Side-chain preferences of a nanobody against a clostridial DUF4280 protein

A loop lysine, surrounded by aromatic side chains of the starting nanobody, marks the site studied here on the DUF4280 domain-containing protein from Clostridium. Nothing has been measured: the structures and outcomes alike are computed predictions.

The target sequence is: MAMTYVVDGAKIKCSKAIGESTLKKSDEWNLELHDKKMLTVADNKPDENVVPFKMCTSSKNPKVKESGNNQAPCKPVILKKWAKGKTDVYLKGELALNSECILSCMYGGIIKIIDDGQSE

The starting nanobody is: EVQLVESGGGLVEAGGSLRLSCVASGLTSSNVLMAWFRQVPGQEREFVSHINWKTGDTYYADSVKGRFTISRDNAKNAMYLQMNELKPDDTAVYYCAAFEFTSSRSTRGRVNTFWGQGTQVTVSS

Predicted structure:
């Protein structure tokens, strides 16, 4: 299947994390697909949009180094918008998030969309 | 086929006003986000304002909030941008856009995008 638009409840995975997590849309005013709110490339905020993963295993995370077992709770540090997603669709001036977009965490994790949230 | 035709651009002195119009034809659904964008040569297109065609809800970029007003006339299938207190920084080609949200019968929603040809707004100091 070609690129798809990403909505509230999408599933994500981080290259430096244990387990899957989800995306959520906290903005009450949105355009929807199948009654689910669409996300944008600006929806990159820890907790607000990016639900933290269970555990981080990155050696660049100081809490991982301090842990004694090479993992610590995920507290993402995200400074840039989602990248690599090109669409013509703008939502409140931001490009719509699509299934090919990636997000970088400063601890070296690459976050990818593994389910766009439109399933079911 | 959706077509968008802008008008109302021109030359105006700083502090002045202009009203842009966008007439839409061929829209098959009210599930549409109608928008104004602007672009200065050599720069990326900048969002200005949009109106949800179904609900009437509006949204403005911070740079124009309080000075610009988006509105619609359903009988004429027209959208307007009233631009007051214009500044030289508002100089750009202004584009009307429509984002038509559809769902396939199967599983995935789609967004069809349409753009007008643009109308030049020039604000002199």

Numbering is sequential along each chain and follows no antibody scheme. Residues belong to the binder unless assigned to the target. Each trial mutates the incumbent, the best design so far.

Trial 1 makes N52W in CDR2, where Asn52 grazes target Leu31. The predicted verdict on binding is much worse. The variant cannot be placed reliably, perhaps because the bulky indole finds no room.

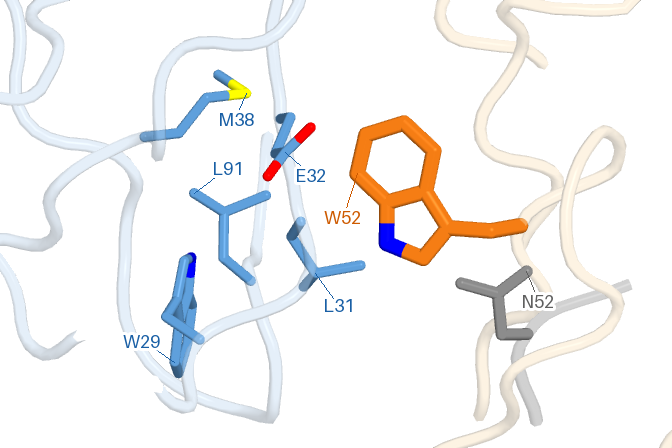
N52W near target Trp29 and Leu31, with the old side chain gray, the new one orange and target residues blue. Here and below, any dashes link polar atoms that lie close in one sampled model; the discussion ignores those that don't recur across predictions.

Trial 2 pairs N52L with Y59E, also in CDR2, where Tyr59 rests against target Lys92. The computed binding call is a loss. Leu52 now packs against target Leu31, and Glu59 meets the lysine without forming a salt bridge. A ring may suit the lysine's hydrocarbon stem better than an acid does, although either mutation could be responsible.

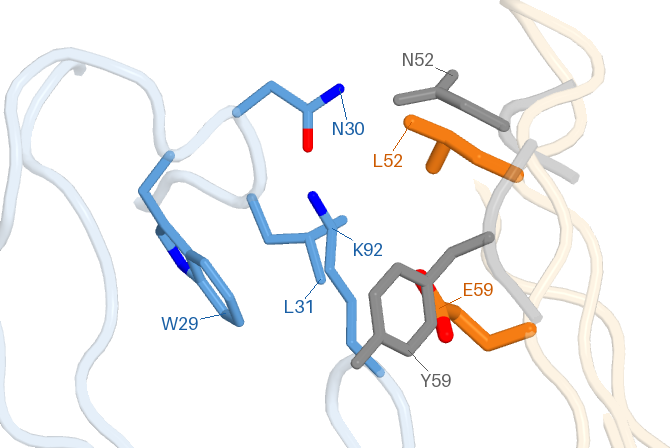
Y59E and N52L with target Asn30, Leu31 and Lys92.

Trial 3 combines L33D in CDR1 with S103I in CDR3. Binder Leu33 lies against target Leu31, while Ser103 skims target His34. The pair is expected to weaken the complex greatly. No dependable pose emerges; placing a charge against a leucine is a plausible cause, though it is not tested alone.

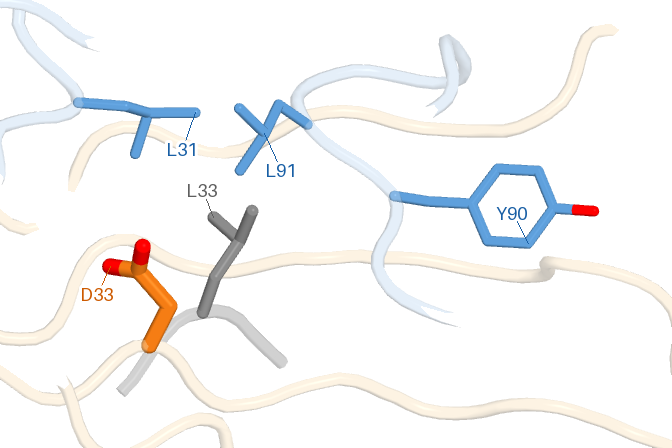
L33D with target Leu31, Tyr90 and Leu91.

Trial 4 makes F99Y in CDR3, where Phe99 contacts target Val89 and Tyr90. Predicted binding improves, and this variant becomes the incumbent. Tyr99 keeps that packing, reaches target Asp88, and hydrogen-bonds to the backbone of target Asp88 and Tyr90. The added hydroxyl probably satisfies main-chain polar groups at no cost to the ring's fit.

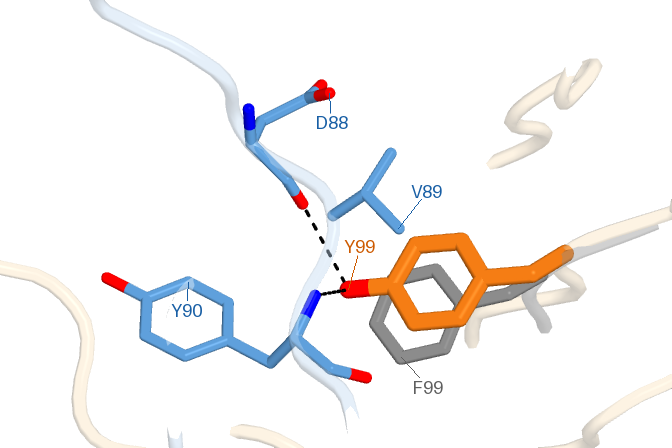
F99Y with target Asp88, Val89 and Tyr90.

Trial 5 introduces Y59G and F101H. Tyr59 leans on target Lys92, and Phe101 in CDR3 sits among target Leu33, Met38 and Leu91. The modelled binding call is a large loss, with no reliable pose. Glycine removes a packing surface and histidine brings polarity to a hydrophobic patch, so both may contribute.

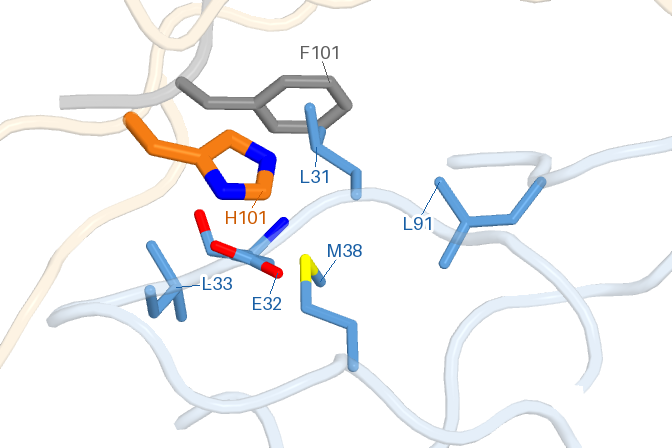
F101H with target Leu33, Met38 and Leu91.

Trial 6 applies N52R and Y99L. Asn52 brushes target Asn30 and Leu31, while Tyr99 bonds to the target backbone. These mutations are expected to weaken the complex. Arg52 packs against target Leu31 and framework Phe47 reaches target Tyr90, but Leu99 retains only target Val89. Losing the ring and its hydrogen bonds likely outweighs the additions.

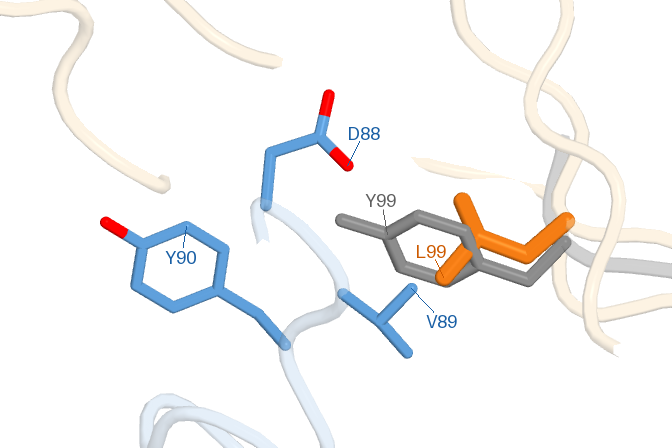
Y99L with target Asp88, Val89 and Tyr90.

Trial 7 makes N52H and Y59H, replacing the asparagine near target Leu31 and the tyrosine on target Lys92. Predicted binding holds about steady, and the incumbent stays. His52 remains peripheral, His59 packs against the lysine and bonds to its backbone, and Phe101 picks up target Leu31. Position 59 appears to tolerate a different ring.

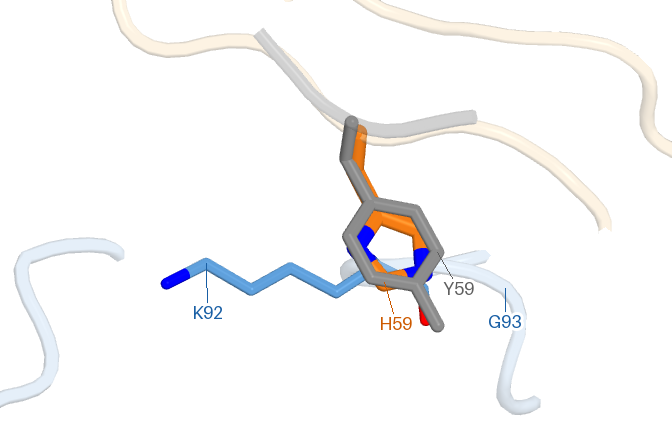
Y59H with target Lys92 and Gly93.

Trial 8 joins D57N to F101K. Asp57 in CDR2 hydrogen-bonds to target Asn30, and Phe101 occupies the hydrophobic patch. The computed call is a large loss of binding, and no pose can be trusted. Burying a charge among leucines and methionine seems a likelier cause than the modest change at position 57.

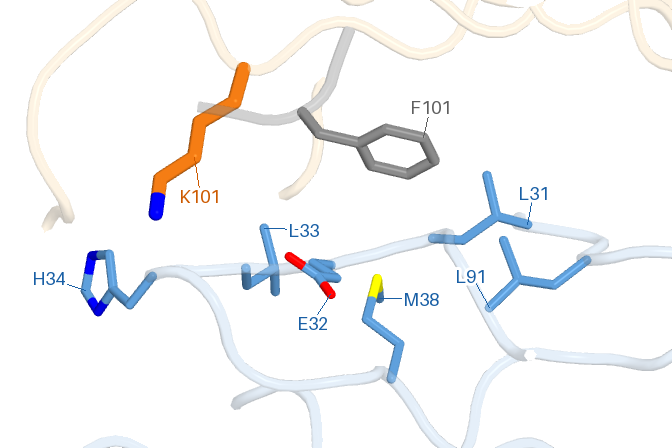
F101K, laid onto the earlier design's pose, with target Leu33, Met38 and Leu91.

Trial 9 combines Y59F with T102I. Tyr59 contacts target Lys92, and Thr102 in CDR3 just reaches target Leu33. The pair is expected to strengthen the complex, and both mutations are carried forward. Their own contacts are unchanged, but Ser103 and Gly109 gain hydrogen bonds to target His34. CDR3 may settle more favorably, although neither mutation can be credited alone.

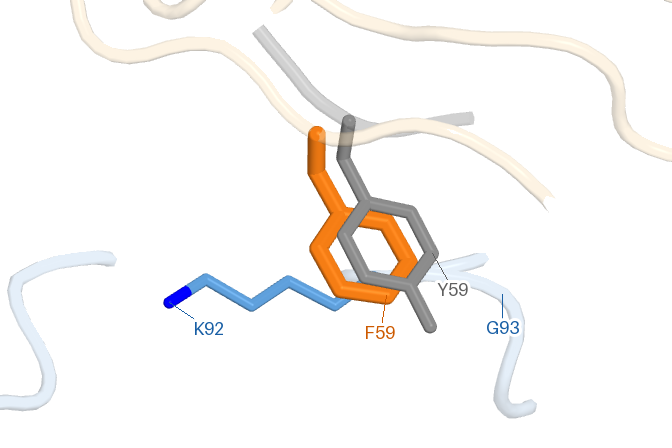
Y59F with target Lys92 and Gly93.

Trial 10 makes D57E and V111M. Asp57 bonds to target Asn30, and Val111 in CDR3 sits against target Tyr5 and Val89. The predicted verdict on binding is much worse. Both new residues keep those partners, Glu57 adds a salt bridge to target Lys92, and His50 bonds to that lysine's backbone. However, Phe101 loses target Leu91, and Ser103 and Thr107 lose hydrogen bonds to target His34. The longer side chains may displace CDR3.

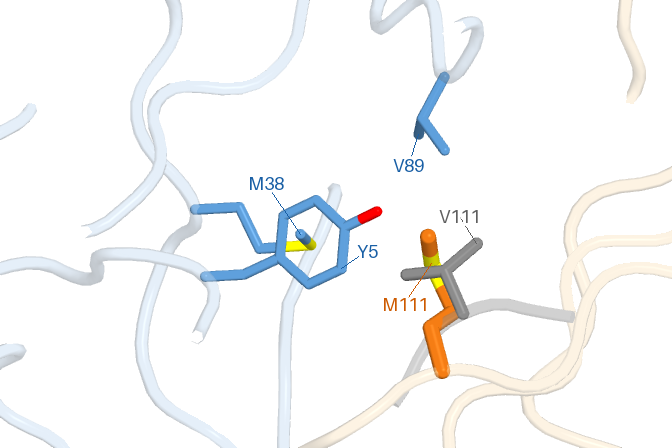
V111M with target Tyr5, Met38 and Val89.

Trial 11 couples F59Y with Y99L. Phe59 lies on target Lys92, while Tyr99 engages target Asp88 through Tyr90. The modelled binding call is a loss. Tyr59 adds a bond to the lysine's backbone and touches target Gly93, and Ser104 bonds to target His34, yet Leu99 again contacts only target Val89. The resemblance to trial 6 points toward position 99.

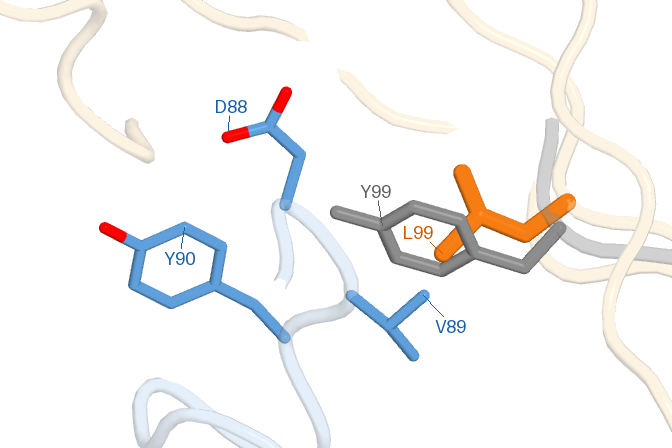
Y99L beside target Asp88, Val89 and Tyr90.

Trial 12 makes Y99F and T113A, removing the backbone-bonded hydroxyl and shortening a CDR3 threonine that grazes target Asp88 and Val89. The pair is expected to leave the complex about as strong, and is not adopted. Phe99 keeps the ring packing, Ala113 settles against target Asp88, Arg108 bonds to target Ser119, and Val111 reaches target Met38. These gains may offset the hydroxyl that helps in trial 4.

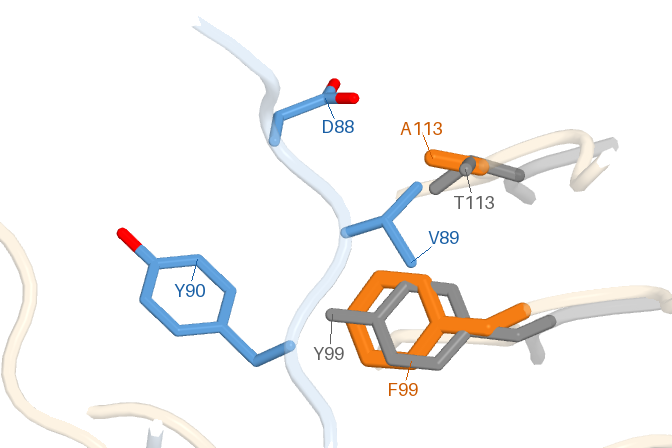
Y99F and T113A with target Asp88, Val89 and Tyr90.

Trial 13 introduces H50Y and G109K. His50 in CDR2 contacts target Leu91 and Lys92, and the backbone of Gly109 in CDR3 bonds to target His34 and Gln118. Predicted binding worsens sharply, leaving no credible pose. Both mutations add bulk, so crowding is possible, and the loop may also need glycine's backbone freedom.

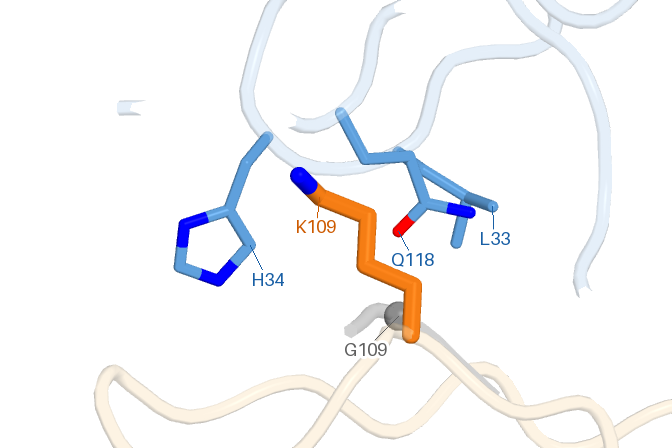
G109K with target Leu33, His34 and Gln118.

Trial 14 pairs F59Y with Y99T, altering the rings that lie on target Lys92 and on target Val89 and Tyr90, respectively. The computed binding call is a loss. Tyr59 keeps the lysine contact, Asn52 bonds to target Asn30 and Phe101 gains target Leu31, but Thr99 scarcely reaches target Val89. Threonine's hydroxyl probably sits on too short a side chain to stand in for tyrosine's.

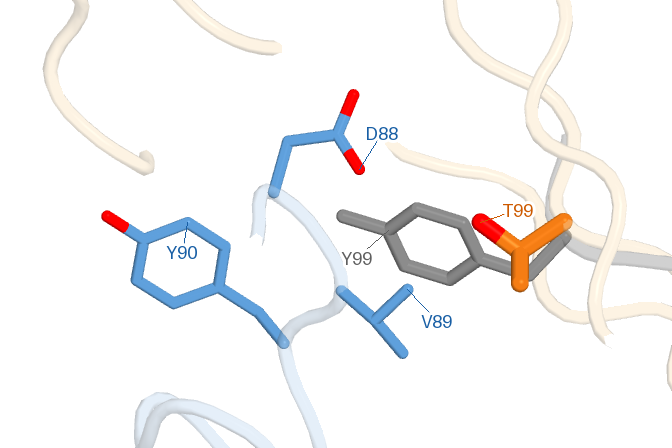
Y99T with target Asp88, Val89 and Tyr90.

Trial 15 makes N31I in CDR1 and S106G in CDR3. Asn31 brushes target Glu32, and Ser106 has no persistent partner. The pair is expected to strengthen the complex, and the variant becomes the incumbent. Neither new residue contacts the target steadily. Elsewhere Phe47 gains target Tyr90, Arg110 gains target Tyr5, Phe101 trades target Leu91 for target Leu31, and Asp57 loses its bond to target Asn30. Direct contacts do not explain the result; a change in loop shape might.

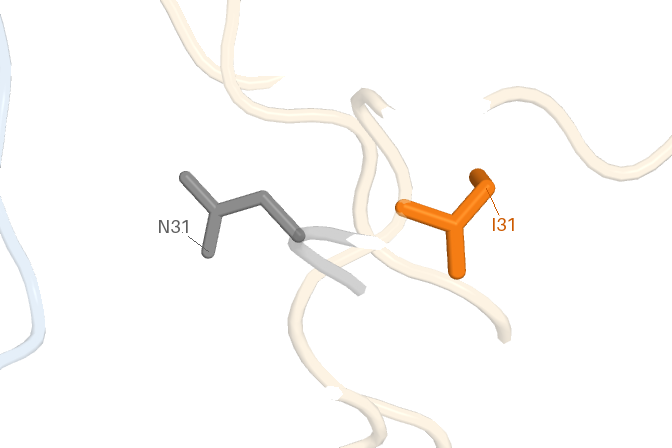
N31I, with the old binder laid onto the new pose and no target residue near enough to draw.

Trial 16 combines S103R and R108H in CDR3. Ser103 bonds to the backbone of target His34, while Arg108 packs against target Thr4, Asp116 and Gln118 and forms a salt bridge with the aspartate. The predicted verdict on binding is much worse. Arg103 exchanges its backbone bond for a salt bridge to target Asp35, and His108 offers target Asp116 only a hydrogen bond. Phe101, Arg110 and Val111 all lose packing, suggesting that the new charge pair cannot make up for a disturbed loop.

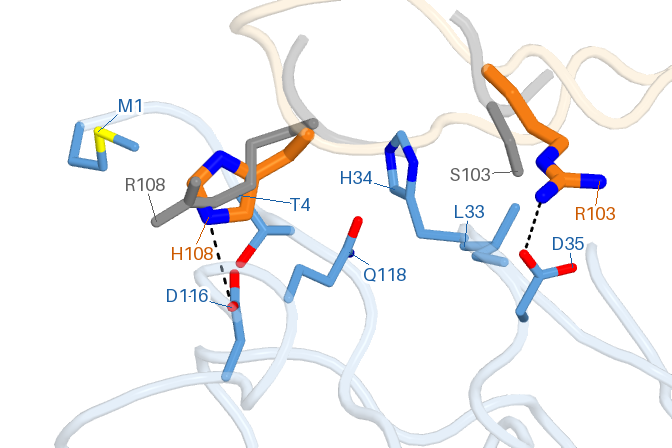
R108H and S103R with target Thr4, His34, Asp35, Asp116 and Gln118.

The best design overall comes from trial 15. It carries N31I, Y59F, F99Y, T102I and S106G, has a confidently modelled interface, and is predicted to bind far better than the start.

Its sequence is: EVQLVESGGGLVEAGGSLRLSCVASGLTSSIVLMAWFRQVPGQEREFVSHINWKTGDTFYADSVKGRFTISRDNAKNAMYLQMNELKPDDTAVYYCAAYEFISSRGTRGRVNTFWGQGTQVTVSS

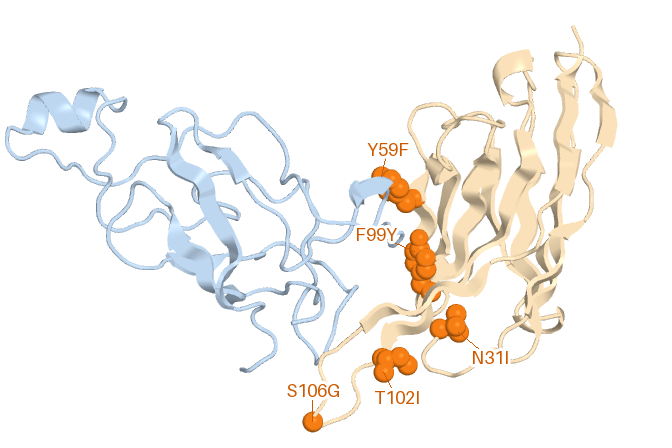
The final complex, with the target pale blue, the binder pale orange and side chains that differ from the start as orange spheres.

Against this target, the predictions favor an interface led by CDR3. Position 99 prefers an aromatic ring against target Val89 and Tyr90, ideally a tyrosine that reaches the backbone, the only gain traced to a single mutation. The evidence from paired mutations is less direct, but favors Phe101 on the hydrophobic patch around target Met38, Arg108 opposite target Asp116, and compact residues at 103, 109 and 111, where the loop runs past target His34, Gln118 and Val89. Outside CDR3, the favored design sets Leu33 against target Leu31, Phe37 and Phe47 against target Tyr90, and His50 and a ring at 59 against target Lys92.

The predictions disfavor charges at hydrophobic contacts, tryptophan at 52, leucine or threonine at 99, and new salt bridges that come at the expense of CDR3's existing packing and backbone hydrogen bonds.